Scientist: The target is a STAS/SEC14 domain-containing protein from Gemmatimonadota, and the binder is a 63-residue minibinder with two helices.

Target sequence: MPLAETPPRVRFIEHAGARILLIDLSHLQNEADILEQIERVRELVARQPPASVRTLSNVTGARYSPPVMDALKKLTVHNKPYVTAAAVVGMAGVHKVLFRAVLLFSRRVMESFDDLEPAKEWLAKQS

Starting binder: SINMILFLLWLLEDPLEERVEEAREAGDEEKEAFFKRLLRIVRRIRKIVRALADEEDADAFSN

What is the site like?

Colleague: It is mostly helical. The target offers hydrophobic side chains such as Tyr64, Met69, Leu98, Val102 and Phe105, along with His95 and the positively charged Lys73, Lys80, Arg107 and Arg108. All structures and outcomes here are computed predictions, with no binding measurements behind them.

Scientist: With the starting design as the baseline, what does L12I/E18H do?

Colleague: In the binder's first helix, Leu12 touches target Val102 and Phe105, and Glu18 forms a salt bridge with target Lys80. Predicted binding is much weaker. Ile12 trades Phe105 for target Ala101, and His18 only grazes Lys80. Losing the charge pair may matter, but the two changes cannot be separated.

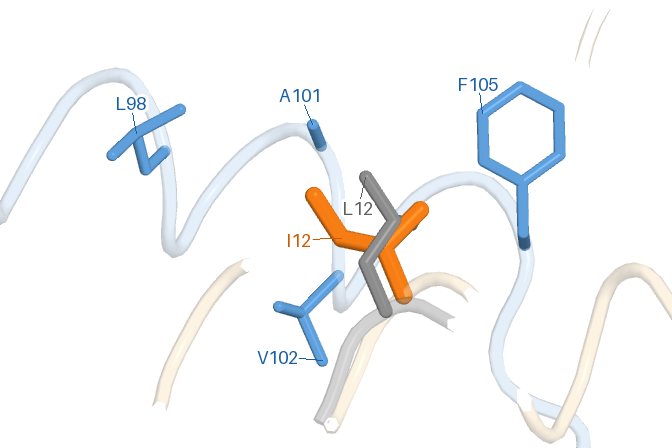
L12I beside target Ala101, Val102 and Phe105, with the old side chain gray, the new one orange and target residues blue. Each close-up shows one of several predicted models, with close polar atoms joined by dashes; a bond that most other predictions lack is treated as absent in the text.

Scientist: What about L16Y/E22R?

Colleague: Binder Leu16 rests on target Phe105, while Glu22 pairs with target Arg107. The predicted effect is strongly negative. Tyr16 still meets Phe105, but Arg22 puts a positive charge beside Arg107. Repulsion plausibly contributes, despite a new salt bridge between binder Asp14 and target Arg108.

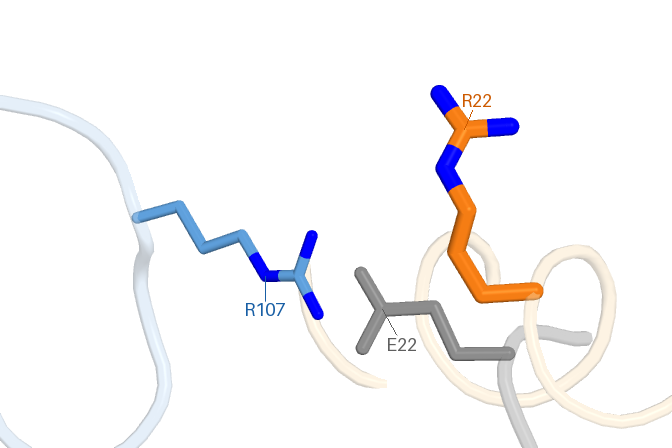
E22R beside target Arg107.

Scientist: How does M4F/I5T fare?

Colleague: Binder Met4 touches target Tyr64 and His95, and Ile5 lies against target Val94, His95 and Leu98. Predicted binding is about the same, so the baseline stays. Phe4 adds target Met91, and Thr5 exchanges its packing for a hydrogen bond to His95. Gains and losses may cancel.

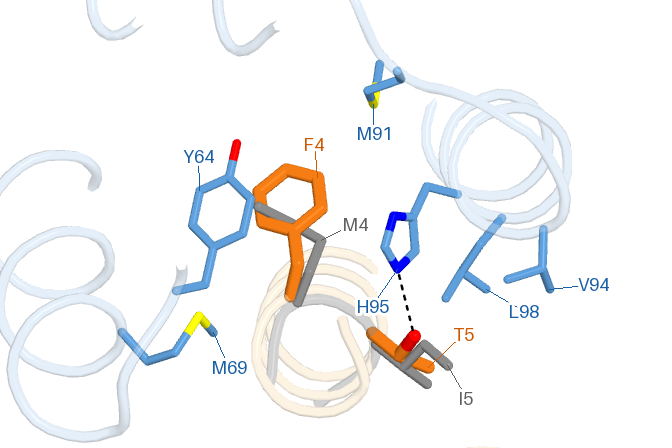
M4F/I5T near target Tyr64, Met91, His95 and Leu98.

Scientist: And N3Y/I5T?

Colleague: Binder Asn3 hydrogen-bonds to the backbone of target Tyr64 and touches Pro66, with Ile5 placed as before. This mutant is predicted to strengthen binding and becomes the baseline. Tyr3 spreads across target Tyr64, Ser65, Pro66 and Met69, while Thr5 bonds to His95 and touches Leu98. The ring's broader coverage is a likely reason, although neither change appears alone.

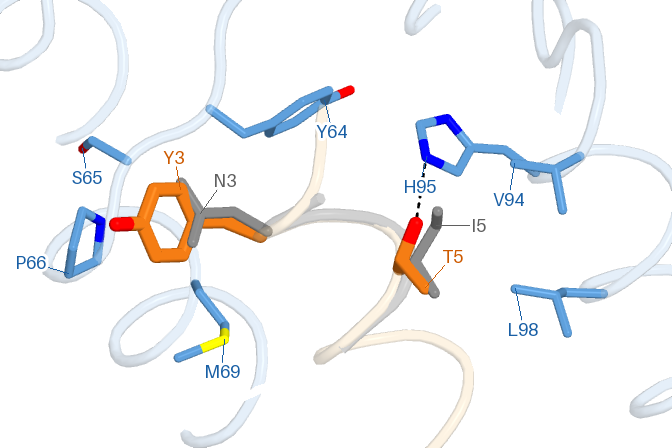
N3Y/I5T near target Tyr64, Pro66, Met69 and His95.

Scientist: From there, what does M4F/E55R do?

Colleague: Binder Met4 still touches target Tyr64 and His95; Glu55, in the second helix, has no lasting target partner. The predicted effect is neutral, and neither change is kept. Phe4 reaches target Met91 as binder Leu8 loses it, perhaps merely redistributing the packing.

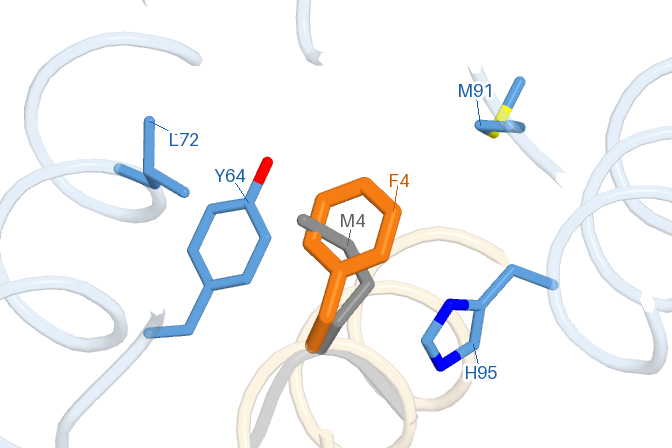
M4F among target Tyr64, Leu72, Met91 and His95.

Scientist: What happens with T5P/E18R?

Colleague: Binder Thr5 bonds to target His95 and touches Leu98, and Glu18 pairs with target Lys80. The mutant is computed to be unfavorable. Pro5 touches His95 without the hydrogen bond, and Arg18 sits near positive Lys80 and Arg107. Both repulsion and proline's tendency to disturb helices could contribute.

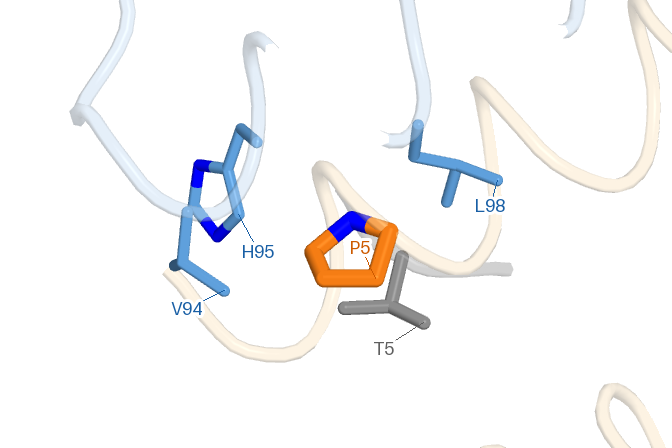
T5P beside target Val94, His95 and Leu98.

Scientist: And F7L/L8D?

Colleague: Binder Phe7 lies against target Leu72 and Lys73, while Leu8 nestles among target Met91, His95, Leu98 and Phe99. Predicted binding is far weaker. The binder's placement becomes too uncertain to describe new contacts. Burying aspartate in a greasy patch is probably costly, and removing the aromatic ring may add to that.

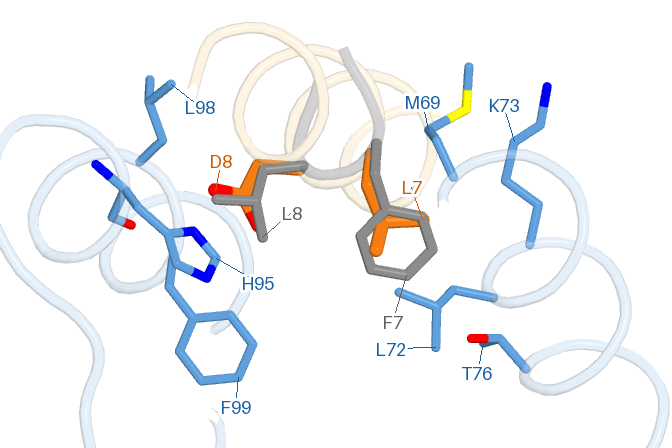
F7L/L8D with target Leu72, Lys73, His95, Leu98 and Phe99.

Scientist: How about E18K/F35S?

Colleague: Binder Glu18 pairs with target Lys80, and Phe35 reaches from the second helix to target Phe105. This mutant is inferior by the score. Lys18 faces a like charge, Ser35 makes no lasting contact, and binder Arg19 loses its hydrogen bond to the Phe105 backbone. Either change could be responsible.

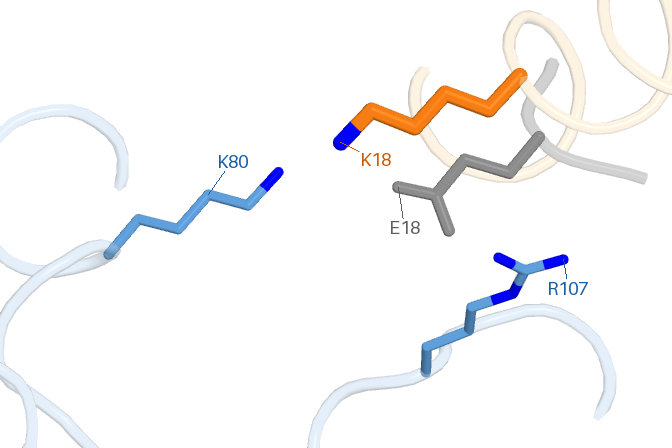
E18K near target Lys80 and Arg107.

Scientist: What does L16E/R19L do?

Colleague: Binder Leu16 and Arg19 both lean on target Phe105, and Arg19 supplies that backbone bond while lying near target Arg107. The pair is predicted to weaken binding greatly. Both replacements still touch Phe105, but leucine's side chain cannot make the bond, and glutamate probably suits the nonpolar ring poorly.

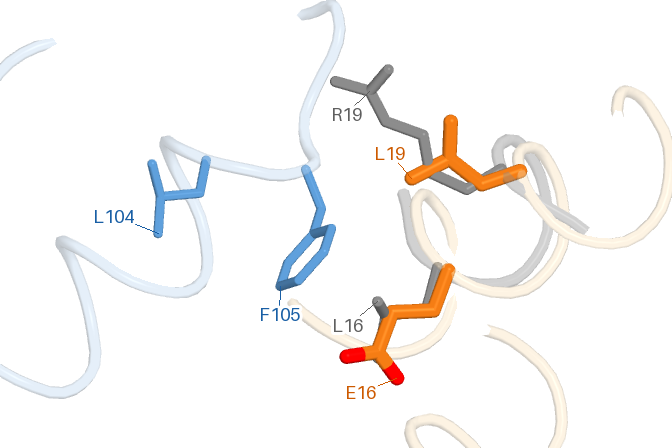
L16E/R19L beside target Leu104 and Phe105.

Scientist: And L16W/R19L, at the same two positions around target Phe105?

Colleague: The predicted effect is negative. Trp16 keeps the Phe105 contact, binder Leu38 loses it, and Leu19 only brushes target Arg107. The smaller penalty suggests that tryptophan suits position 16 better than glutamate, while the missing backbone bond may cost both mutants.

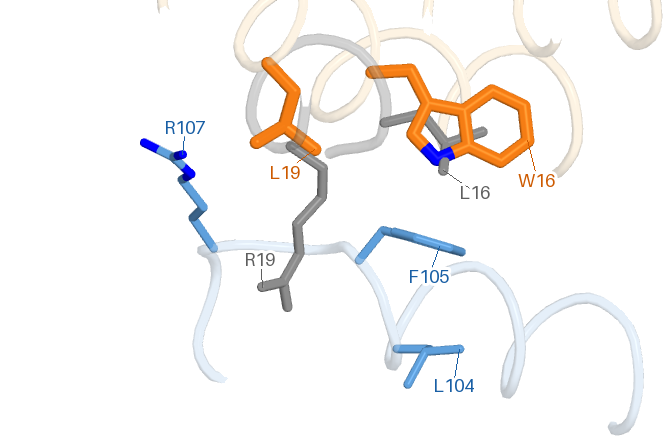
L16W/R19L beside target Leu104, Phe105 and Arg107.

Scientist: What about M4Q/L12V?

Colleague: In this baseline, binder Met4 touches target Tyr64 and His95, and Leu12 touches target Ala101 and Val102. Predicted binding is weaker. Both replacements keep those partners, and Gln4 even adds a hydrogen bond to His95, though binder Ser1 loses Tyr64. The contacts do not readily explain this; reduced hydrophobic burial is one possibility.

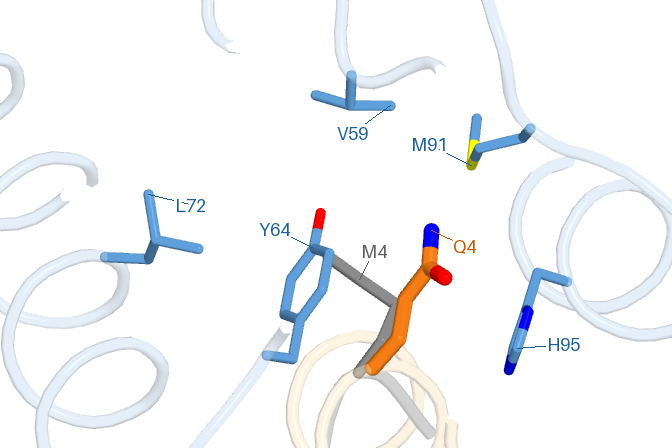
M4Q among target Tyr64, Leu72, Met91 and His95.

Scientist: How does D14E/P15A fare?

Colleague: Binder Asp14 forms a salt bridge with target Lys80, and Pro15, within the first helix, touches target Phe105 and Ser106. The mutant is computed to be favorable and becomes the baseline. Glu14 pairs with target Arg108, and Ala15 keeps proline's partners. Binder Leu9, Leu12 and Glu18 gain contacts with target Leu98, Phe105 and Arg107, respectively, while Thr5 and Leu8 lose some packing. Both replacements favor helices, so a more regular helix may fit better.

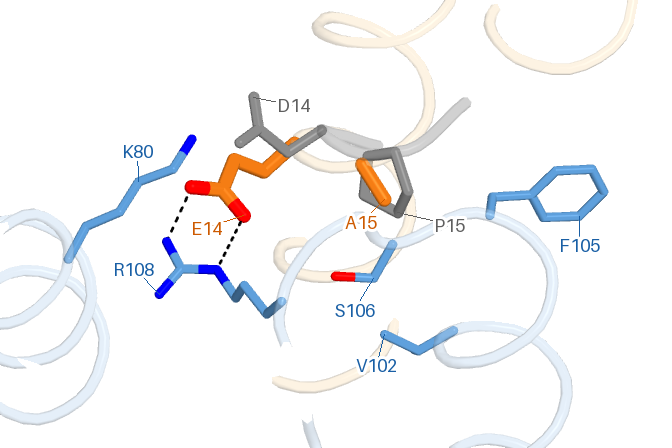
D14E/P15A near target Lys80, Phe105, Ser106 and Arg108.

Scientist: On that baseline, what does L11Q/R46Y do?

Colleague: Binder Leu11 touches target Val102, and Arg46, in the second helix, lies near the similarly charged target Lys73. Predicted binding is essentially unchanged, so the baseline stands. Gln11 keeps Val102 and hydrogen-bonds to target Arg108, while Tyr46 bonds to Lys73. Loss of binder Glu14's salt bridge may offset these gains.

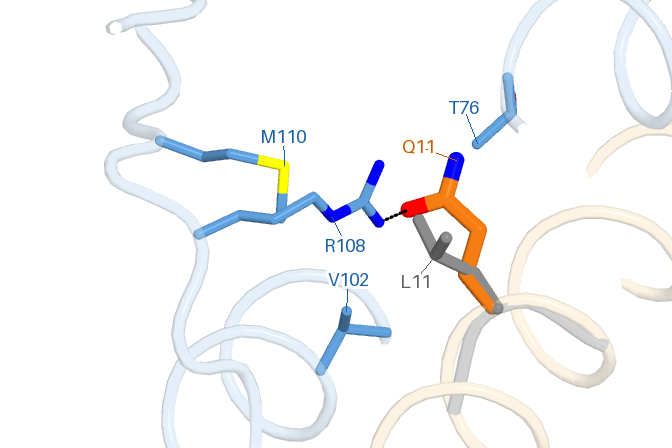
L11Q among target Thr76, Val102, Arg108 and Met110.

Scientist: And E17K/S62G?

Colleague: Neither binder Glu17 nor Ser62 consistently touches the target. The mutant is comparable by the score and is not kept. The replacements also stay off the interface, which probably explains it, although binder Glu14 again loses its bridge.

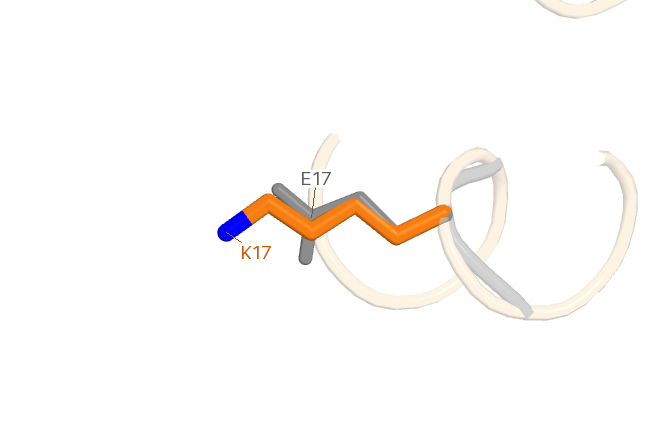
E17K, with no target residue close enough to draw.

Scientist: What happens with L11Q/I48A?

Colleague: Binder Leu11 meets target Val102, while Ile48 has no regular target contact. The predicted effect is neutral, leaving the baseline in place. Gln11 retains Val102 without bonding to Arg108, Ala48 stays uninvolved, and Glu14's bridge disappears. Position 11 apparently tolerates a polar side chain of similar size.

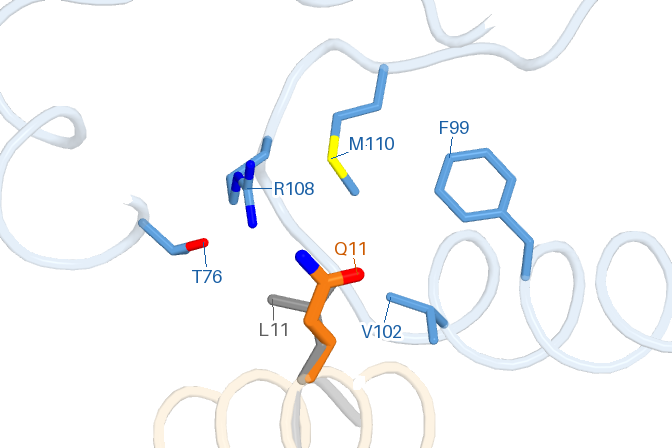
L11Q near target Phe99, Val102 and Arg108.

Scientist: How about E14Q/L38K?

Colleague: Binder Glu14 pairs with target Arg108, and Leu38 touches target Phe105. Predicted binding hardly moves, and neither change carries forward. Gln14 has no stable partner, suggesting that the bridge is dispensable. Lys38 still meets Phe105, presumably through its hydrocarbon stem.

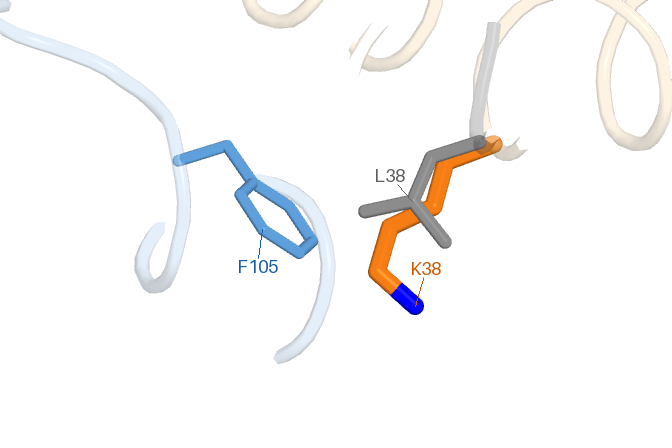
L38K beside target Phe105.

Scientist: And Y3F/E14D?

Colleague: Binder Tyr3 covers target Tyr64, Ser65, Pro66 and Met69, while Glu14 pairs with target Arg108. The mutant is computed to be about equal, so the baseline holds. Phe3 keeps all but Met69, and Asp14 also reaches Arg108. The ring seems to matter more than its hydroxyl, and either acid appears acceptable.

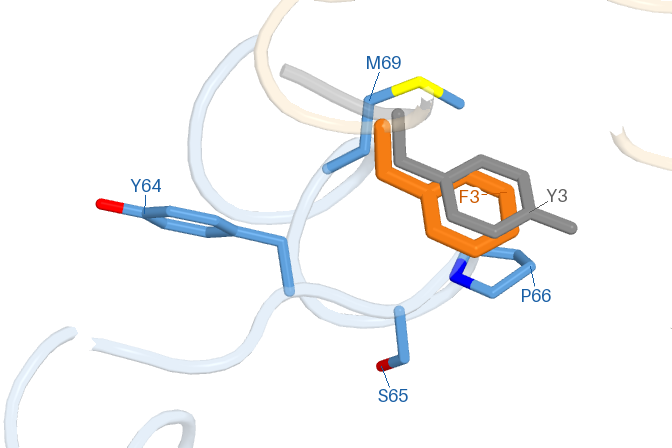
Y3F beside target Tyr64, Ser65, Pro66 and Met69.

Scientist: Which design is best overall?

Colleague: The one carrying N3Y/I5T/D14E/P15A. Its predicted binding is much stronger than the starting design's, and its interface is modelled with confidence.

Final binder: SIYMTLFLLWLLEEALEERVEEAREAGDEEKEAFFKRLLRIVRRIRKIVRALADEEDADAFSN

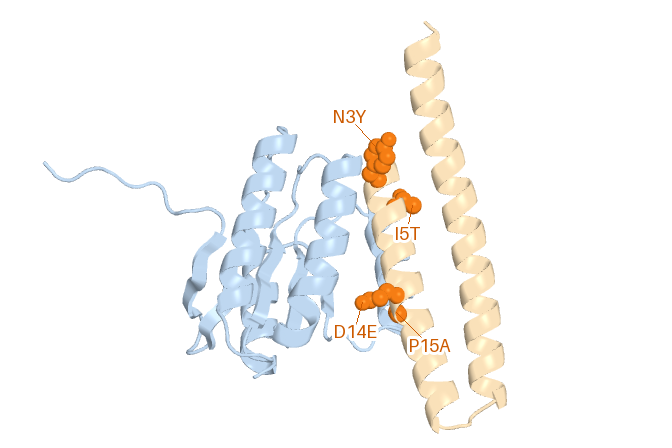
The whole final complex, with the target pale blue, the binder pale orange and the side chains changed by N3Y/I5T/D14E/P15A as orange spheres.

Scientist: So what does this target want from a binder?

Colleague: The predictions favor a helix with a hydrophobic face. Binder Met4, Phe7, Leu8 and Trp10 cover the target's surface around Tyr64, Leu72, Thr76 and Leu98, while binder Leu12, Leu16 and Phe35 gather around target Phe105. They also favor an aromatic ring at binder position 3 alongside threonine at 5, and alanine at 15, where the gain comes jointly with a change at 14.

On the polar side, they favor acids at binder positions 18 and 22, facing target Lys80 and Arg107, and arginine at 19 to bond with the Phe105 backbone. Binder positions 11, 14 and 38 look more tolerant, and position 4 accepts phenylalanine.

They argue against positive charges at binder positions 18 and 22, acids at 8 and 16, proline at 5 and leucine at 19. Because every mutant carries two changes, each single-position preference remains an inference.